The target is a chalcone isomerase domain-containing protein from Reyranella. Its site is a largely hydrophobic face of beta strands, bordered by a helix and loops and dotted with charged side chains.

Target sequence: MMHRRLFVTAGAAVGLIGVSTPGRAEVVWVAVSGPGNRYRLKMPLGYRYLQVPTHSGTLNSYVYMLPDKVTLELLDIVPASPHPVPSGAALATALEQAQGGMMKSWPGSTVREQRQIQTGPLTGREFVLAAAGDRFVRARFYLTPEAIYSQIAQGPMSQLGSPLVAQFFDSLRFG

The first baseline is a 63-residue minibinder with three helices: EVEELFDKYFENDEDGEELVKELMRERVELFLDFFKDYKIPFSSTFGKLLKEAWEALKRPRRR

Co-folded model of the target and the binder:
């Protein structure tokens, strides 16, 4: 009966044993601010954060795993100093190329949707895949001088239209 | 009593951290291949960063 409140937050990464009950649960969303407050998003309570500092920059990852349901991930890749990125048509081409590379994580998948998107001041690209095992991948990504951002949800195809996935993607704000 | 629950969750926390590291390794590997194959204009900066991240992430062994 006693709670796992404090350690459910810290032990959220152990969703198999430390997670509160699944089921009809309402998800408790918490606000997350990225480095330098360059972005904000919401993650379900129980998400894990990992930072990998290197000499040339830093990676930050925010991951929520719900066994047999979905994985929600935001990754940023932040170079030590801003780097020029393409603009206009060259940016659109770079985003298409990046999609091709990202899809290598799901070999044999087929594209259900793909489009250029605008999230606040940033131009990005979104794609939705049908992957092996009747699973979905939905991804948004952005190329900027300050960082590369990727926002990915994946899980059983039945979860593609779920409120969990929709709220995750709708929560991301830049700047 | 509460302390016992805390200890139990702390003991199991490593599995969750390893799952997140594994996912990040997969993404780093993906972007390394992407920058090598497609030669996007900012590849030198991000490529160097990703190689360093890969080395940092592959260090742990399960033994």
């Amino acid at each position: 009966m006693m709670h796992r409140r404090l350690f459910v937050t810290a032990g959220a990464a152990v969703g198999l044993i430390g997670v509160s009950t699944p089921g009809r649960a309402e998800v408790v969303w918490v606000a997350v601010s990225g480095p330098g407050n360059r972005y904000r998003l919401k993650m379900p309570l129980g998400y894990r954060y990992l930072q990998v500092p290197t000499h040339s920059g830093t990676l930050n990852s925010y991951v929520y795993m719900l066994p047999d349901k979905v994985t929600l991930e935001l990754l940023d890749i932040v170079p030590a100093s801003p780097h020029p990125v393409p603009s206009g048509a060259a940016l659109a081409t770079a985003l298409e190329q990046a999609q091709g590379g990202m899809m290598k994580s799901w070999p044999g998948s087929t594209v259900r949707e793909q489009r250029q998107i605008q999230t606040g001041p940033l131009t990005g690209r979104e794609f939705v895949l049908a992957a092996a095992g009747d699973r979905f991948v939905r991804a948004r990504f952005y190329l900027t001088p300050e960082a590369i951002y990727s926002q990915i949800a994946q899980g059983p195809m039945s979860q593609l239209g779920s409120p969990l996935v929709a709220q995750f993607f709708d929560s991301l704000r830049f700047g | 009593e509460v302390e016992e629950l805390f200890d139990k969750y702390f003991e199991n926390d490593e599995d969750g951290e390893e799952l997140v590291k594994e996912l990040m390794r997969e993404r780093v590997e993906l972007f390394l291949d992407f920058f090598k194959d497609y030669k996007i204009p900012f590849s030198s900066t991000f490529g160097k960063l990703l190689k360093e991240a890969w080395e940092a992430l592959k260090r742990p062994r399960r033994r």

Each mutant is built on the baseline, the best design so far, and compared with it. All structures and binding effects are model predictions, and experiments might show something different.

## Mutant 1: Phe10Arg + Leu57Phe

Binder Phe10, in helix 1, has no stable target contact, while Leu57, in helix 3, rests on target Val52. According to the prediction, the pair makes the binder worse at holding the target, and the baseline stays. The mutant cannot be placed reliably, so contacts offer no explanation.

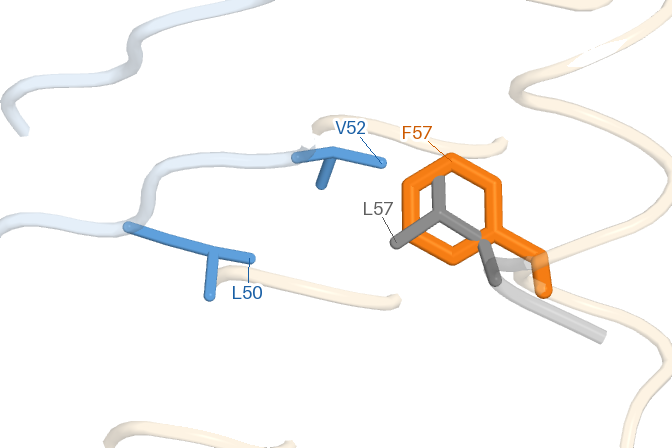
Leu57Phe near target Leu50 and Val52, with the old side chain gray, the new one orange and target residues blue. Throughout, dashed lines are the polar contacts of just the one model drawn; the text follows the consensus of the predictions, so the two can differ.

## Mutant 2: Val2Met + Leu30Phe

Val2, in binder helix 1, has no lasting partner; Leu30, in helix 2, meets Gly101, Met102 and Ser105 of the target helix. Predicted binding goes up, and this becomes the baseline.

Met2 also lacks a steady contact, and Phe30 covers target Gly101 and Met102. Binder Tyr9 gains target Arg48 and Met65, while binder Asp37 loses its salt bridge to target Lys104. The ring may fit well over the small glycine, though neither change is tested alone.

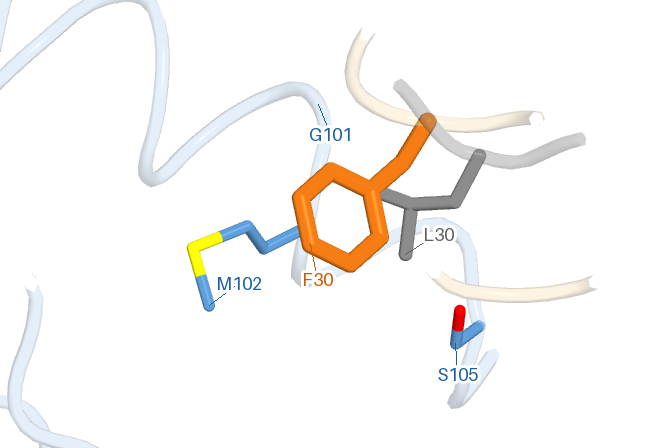
Leu30Phe beside target Gly101, Met102 and Ser105.

## Mutant 3: Glu17Asn + Met24Phe

In binder helix 2, Glu17 grazes target Arg48, and Met24 lies among target Leu50, Val52, Leu59, Ser61 and Leu75. Swapped into the baseline, the changes impair modelled binding and are dropped.

Asn17 hydrogen-bonds to target Arg48 and Phe24 keeps methionine's partners, but binder Lys21 leaves target Leu50. A rigid ring may fit this patch less well than a flexible chain.

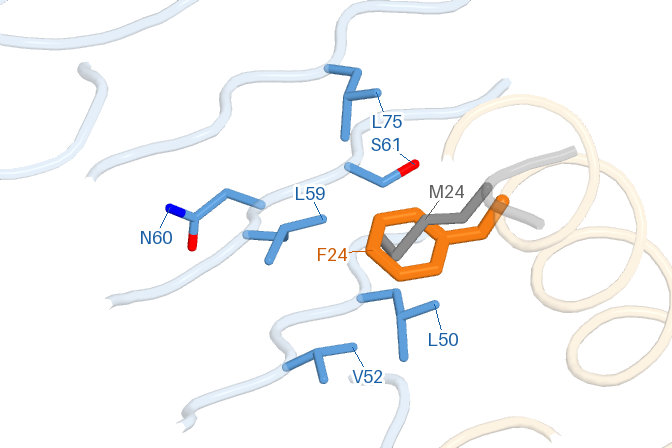
Met24Phe among target Leu50, Val52, Leu59, Ser61 and Leu75.

## Mutant 4: Glu17Ser + Phe30Tyr

Binder Glu17 just reaches target Arg48, and Phe30 sits against target Gly101 and Met102. The mutant is predicted to hold the target less well, so the baseline stands.

Ser17 remains marginal, while Tyr30 adds hydrogen bonds to the backbone of target Ala98 and Met102. These may not repay the cost of taking a hydroxyl out of water, although losing the charge at binder position 17 could also matter.

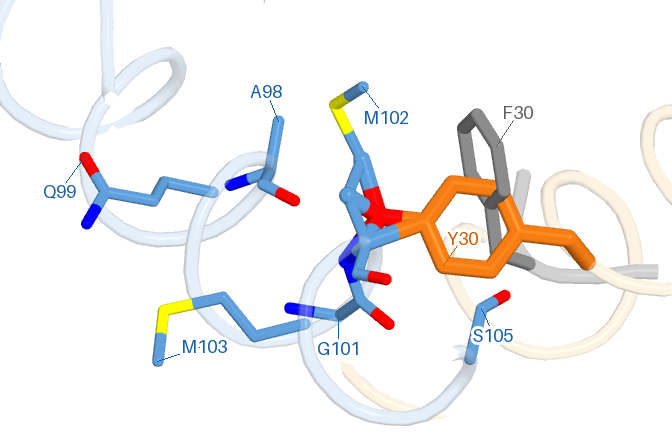
Phe30Tyr beside target Ala98, Gly101 and Met102.

## Mutant 5: Arg27His + Leu50Phe

Arg27, in binder helix 2, forms a salt bridge with target Glu73 and lies along target Leu75, Trp106 and Ile152. Binder Leu50, in helix 3, touches target Ile77. Computed binding falls sharply, and neither change is kept.

No dependable pose emerges. Histidine, shorter and mostly neutral, probably cannot replace the salt bridge, but the added bulk of Phe50 may contribute.

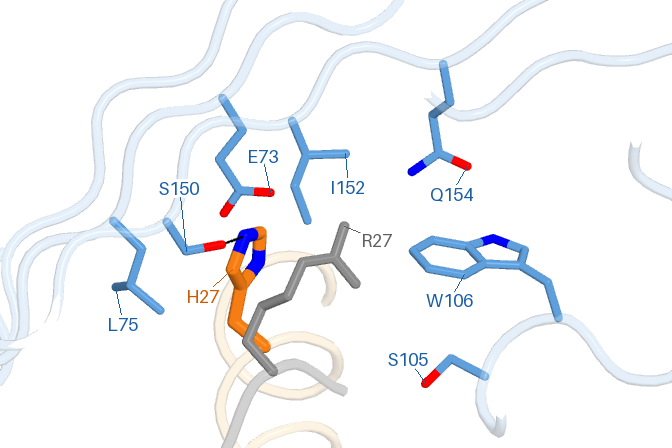
Arg27His near target Glu73, Leu75, Trp106 and Ile152.

## Mutant 6: Phe46Met

Phe46, in binder helix 3, contacts target Ile77, Pro79, Ala147 and Ile148. Introduced into the baseline, the change boosts predicted binding and is carried forward.

Met46 trades target Ala147 for His83, and binder Thr45 and Leu49 gain target Ser56 and Pro79, respectively. A flexible hydrophobic chain may let this helix settle more snugly.

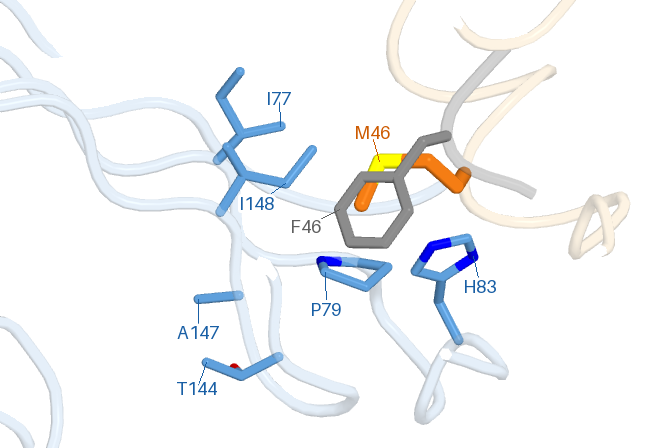
Phe46Met among target Ile77, Pro79, His83 and Ile148.

## Mutant 7: Phe31Ile

Phe31, in binder helix 2, presses against target Ile77 and Ile148. By the prediction, isoleucine weakens the binder's hold, so phenylalanine stays.

Ile31 reaches only target Ile77, and binder Asp7 loses a salt bridge to target Lys69. The position seems to need reach as well as hydrophobicity.

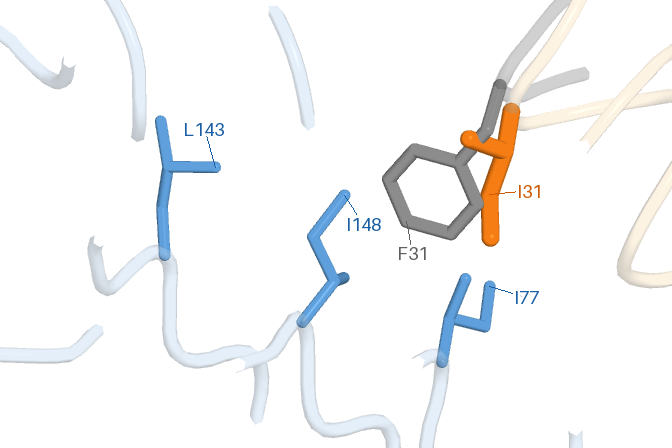
Phe31Ile near target Ile77, Leu143 and Ile148.

## Mutant 8: Thr45Ser + Ala56Ile

In binder helix 3, Thr45 rests on target Ser56 and Pro79, and Ala56 brushes target Val52. Modelled binding is about flat against the baseline, which is retained.

Ile56 now sits against target Val52, while Ser45 only skims target Ser56, Pro79 and Ser81. A gain may cancel a loss, or both positions may matter little.

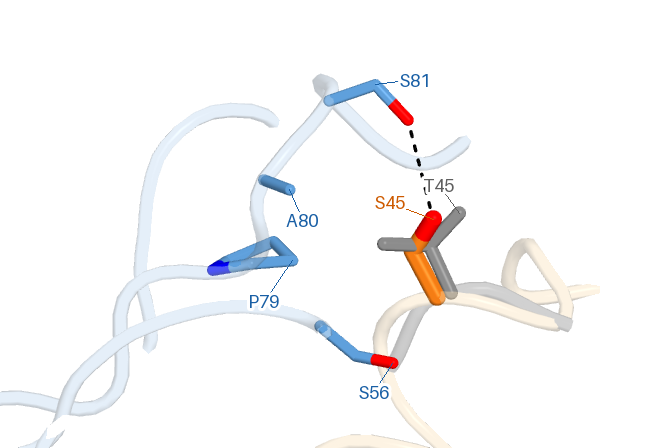
Thr45Ser near target Ser56, Pro79 and Ser81.

## Mutant 9: Ile40Val + Leu49Tyr

Binder loop residue Ile40 touches target Pro86 and Ala94. Leu49, in helix 3, nestles among target Thr54, Ser56, Gly57, Leu59, Ile77 and Pro79. Together the changes severely impair predicted binding and are discarded.

Val40 loses steady contact. Tyr49 hydrogen-bonds to the backbone of target Thr58 and Val78 but leaves Thr54 and Leu59, and binder Glu52 loses its hydrogen bond to target Thr54. Lost loop packing, crowding by tyrosine, or both could be responsible.

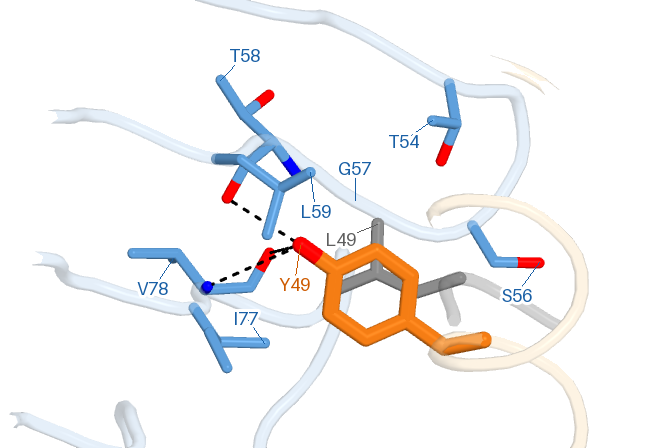
Leu49Tyr among target Thr54, Thr58, Leu59, Ile77 and Val78.

## Mutant 10: Arg27Asp

Binder Arg27 pairs with target Glu73 and leans on target Leu75 and Ile152. The model has the mutant holding the target less well, and arginine remains.

Asp27 finds a salt bridge with target Arg5 but puts a negative charge near Glu73. Exchanging attraction for repulsion there likely outweighs the new pairing.

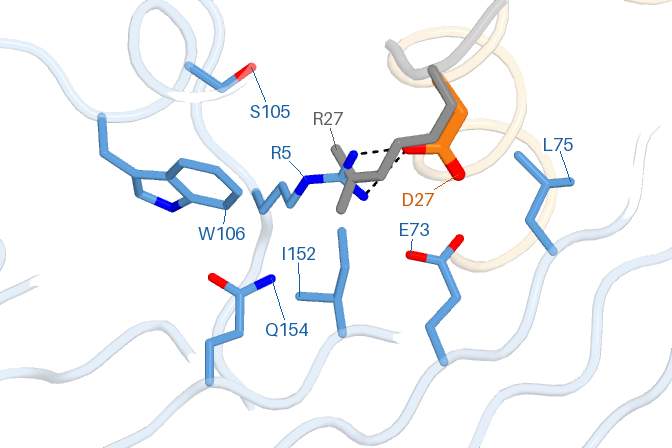
Arg27Asp near target Arg5, Glu73, Leu75 and Ile152.

## Mutant 11: Phe10Trp + Gly16Pro

In this baseline, binder Phe10 contacts target Met65, Leu66 and Pro67, while Gly16, in helix 2, grazes target Arg48. Computed binding rises, and both changes join the baseline.

Trp10 lies on target Met65 and Lys69, and Pro16 on target Arg48 and Met65. Binder Met2 now meets target Ser105 and Trp106, with a hydrogen bond between its backbone and that of Ser105, although binder Phe6, Asp7 and Tyr9 give up some contacts. The larger ring may reseat helix 1, and proline may steady the start of helix 2; their shares cannot be separated.

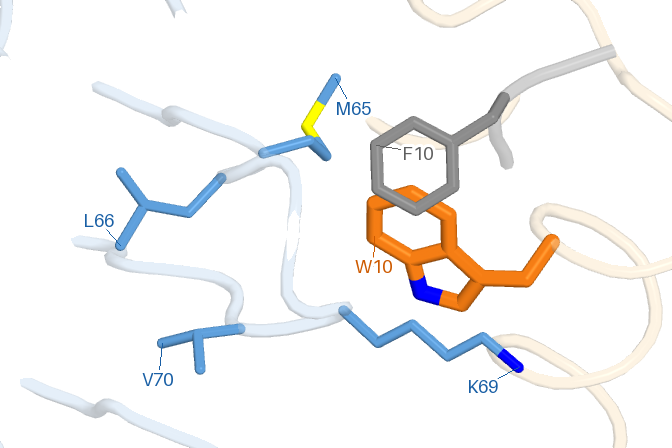
Phe10Trp near target Met65, Leu66 and Lys69, with the old binder superimposed on the new pose.

## Mutant 12: Met24Phe

Binder Met24 sits among target Leu50, Val52, Leu59 and Leu75. Placed alone in the baseline, the change impairs predicted binding and is not kept.

Phe24 retains these partners and adds target Ser61, but binder Pro16 leaves target Met65. The ring may nudge helix 2 out of place despite touching more of the target locally.

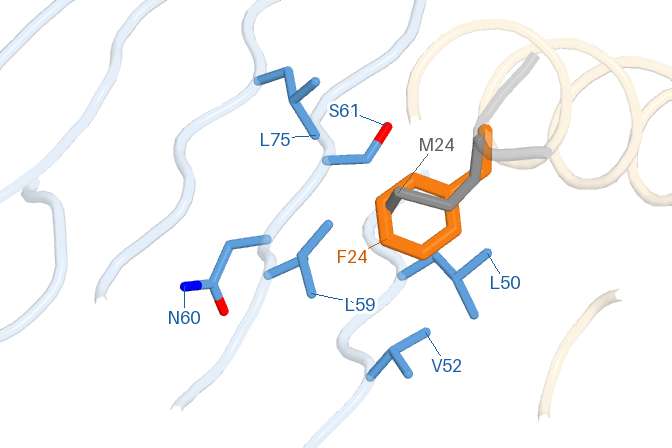
Met24Phe against target Leu50, Val52, Leu59, Ser61 and Leu75.

## Mutant 13: Met24Ile + Phe31Val

Binder Met24 occupies that same patch, and Phe31 contacts target Ile77, Phe141 and Ile148. According to the prediction, the binder becomes far worse at holding the target. The baseline is unchanged.

Ile24 touches only target Leu50 and Ser61, Val31 only target Ile77, and binder Met2 loses its contacts. Both beta-branched replacements probably reach too little of the sheet, and such residues also tend to suit helices less well.

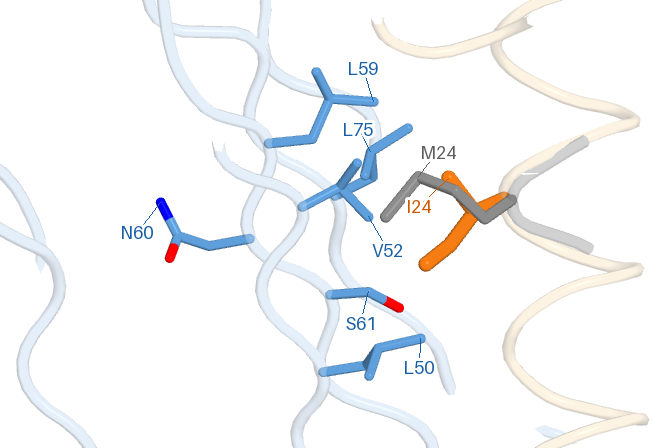
Met24Ile among target Leu50, Val52, Leu59, Ser61 and Leu75.

## Mutant 14: Phe6His

Phe6, in binder helix 1, lies against target Thr71, Trp106 and Gln154. Modelled binding drops steeply, so phenylalanine is retained.

His6 makes no stable contact, and binder Met2 leaves target Ser105 and Trp106. The smaller, more polar ring apparently cannot anchor this end of the helix.

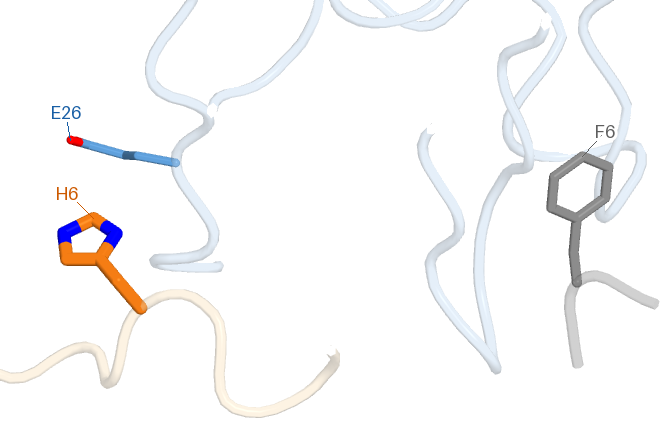
Phe6His with target Glu26, the old binder overlaid on the new pose.

## Mutant 15: Ala56Leu

Binder Ala56 lightly touches target Val52. Swapped in, leucine leaves predicted binding essentially unaltered and is not adopted.

Leu56 only brushes target Val52, Pro53 and Thr54. As with isoleucine earlier, this suggests an edge position where bulk adds little.

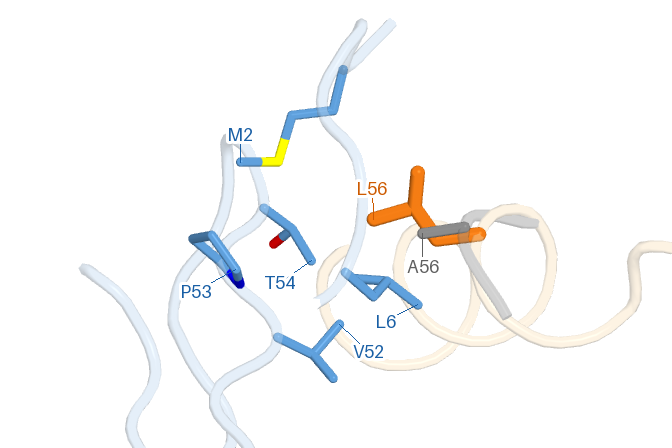
Ala56Leu near target Val52, Pro53 and Thr54.

## Mutant 16: Phe34Tyr + Thr45Ser

Phe34, in binder helix 2, rests on target Gln97 and Ala98, while Thr45 now only skims target Ser56 and Pro79. The predicted hold on the target is much weaker, and the baseline stays.

Tyr34 adds a hydrogen bond to the backbone of target Ala94, Ser45 remains peripheral, and binder Met2 loses its contacts. Thr45Ser also appears in neutral mutant 8, so tyrosine is the likelier cause, but it is not isolated and the local contacts do not explain so large a loss.

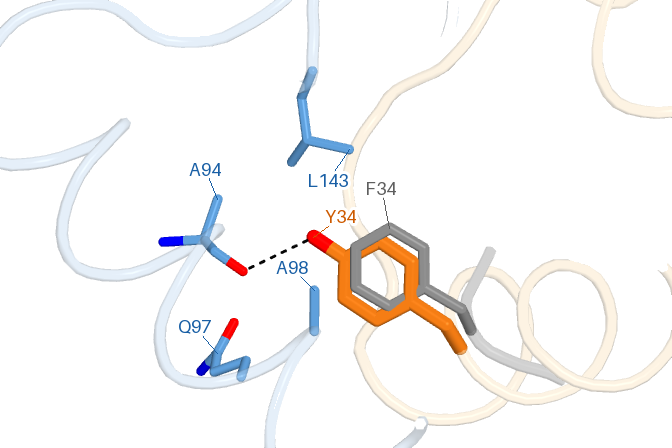
Phe34Tyr beside target Ala94, Gln97 and Ala98.

## Final design and what the target favors

The best design is mutant 11, carrying Val2Met + Phe10Trp + Gly16Pro + Leu30Phe + Phe46Met. It is predicted to bind far better than the start, with a confidently modelled interface.

Final sequence: EMEELFDKYWENDEDPEELVKELMRERVEFFLDFFKDYKIPFSSTMGKLLKEAWEALKRPRRR

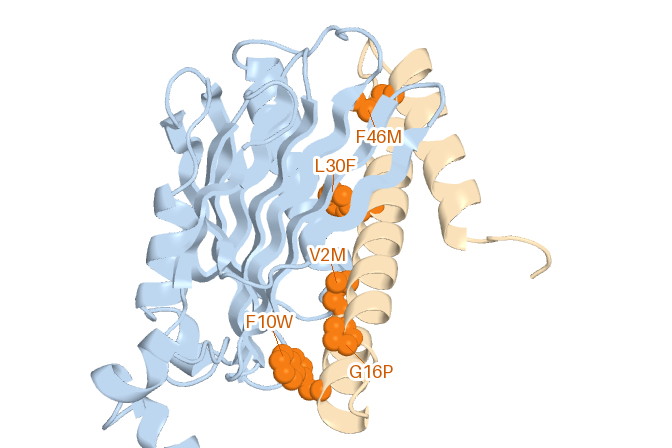
The final complex, with the target pale blue, the binder pale orange and side chains that differ from the start as orange spheres.

The predictions favor a closely fitted hydrophobic face on binder helix 2: flexible Met24 against target Leu50, Val52, Leu59 and Leu75, aromatic Phe31 reaching target Ile77 and Ile148, and Phe30 and Phe34 along the target helix. Binder position 27 is best long and positive, opposite target Glu73.

On one flank, they favor binder Phe6 against target Trp106, with Trp10 and Pro16, supported only as a pair, around target Met65. Binder Met2 on target Ser105 may signal a well-seated helix 1, since its loss accompanies several large predicted declines. On the other flank, they favor binder Met46 and Leu49 over target Ile77 and Pro79, beside the hydrogen bonds of binder Glu52, itself untested. Binder position 56 appears tolerant.

The predictions argue against aspartate at binder position 27, phenylalanine at 24, histidine at 6 and shorter branched residues at 31. Tyrosine at 30, 34 or 49 also looks unfavorable, though each is seen only alongside another change: all gain hydrogen bonds to the target backbone, yet predicted binding falls.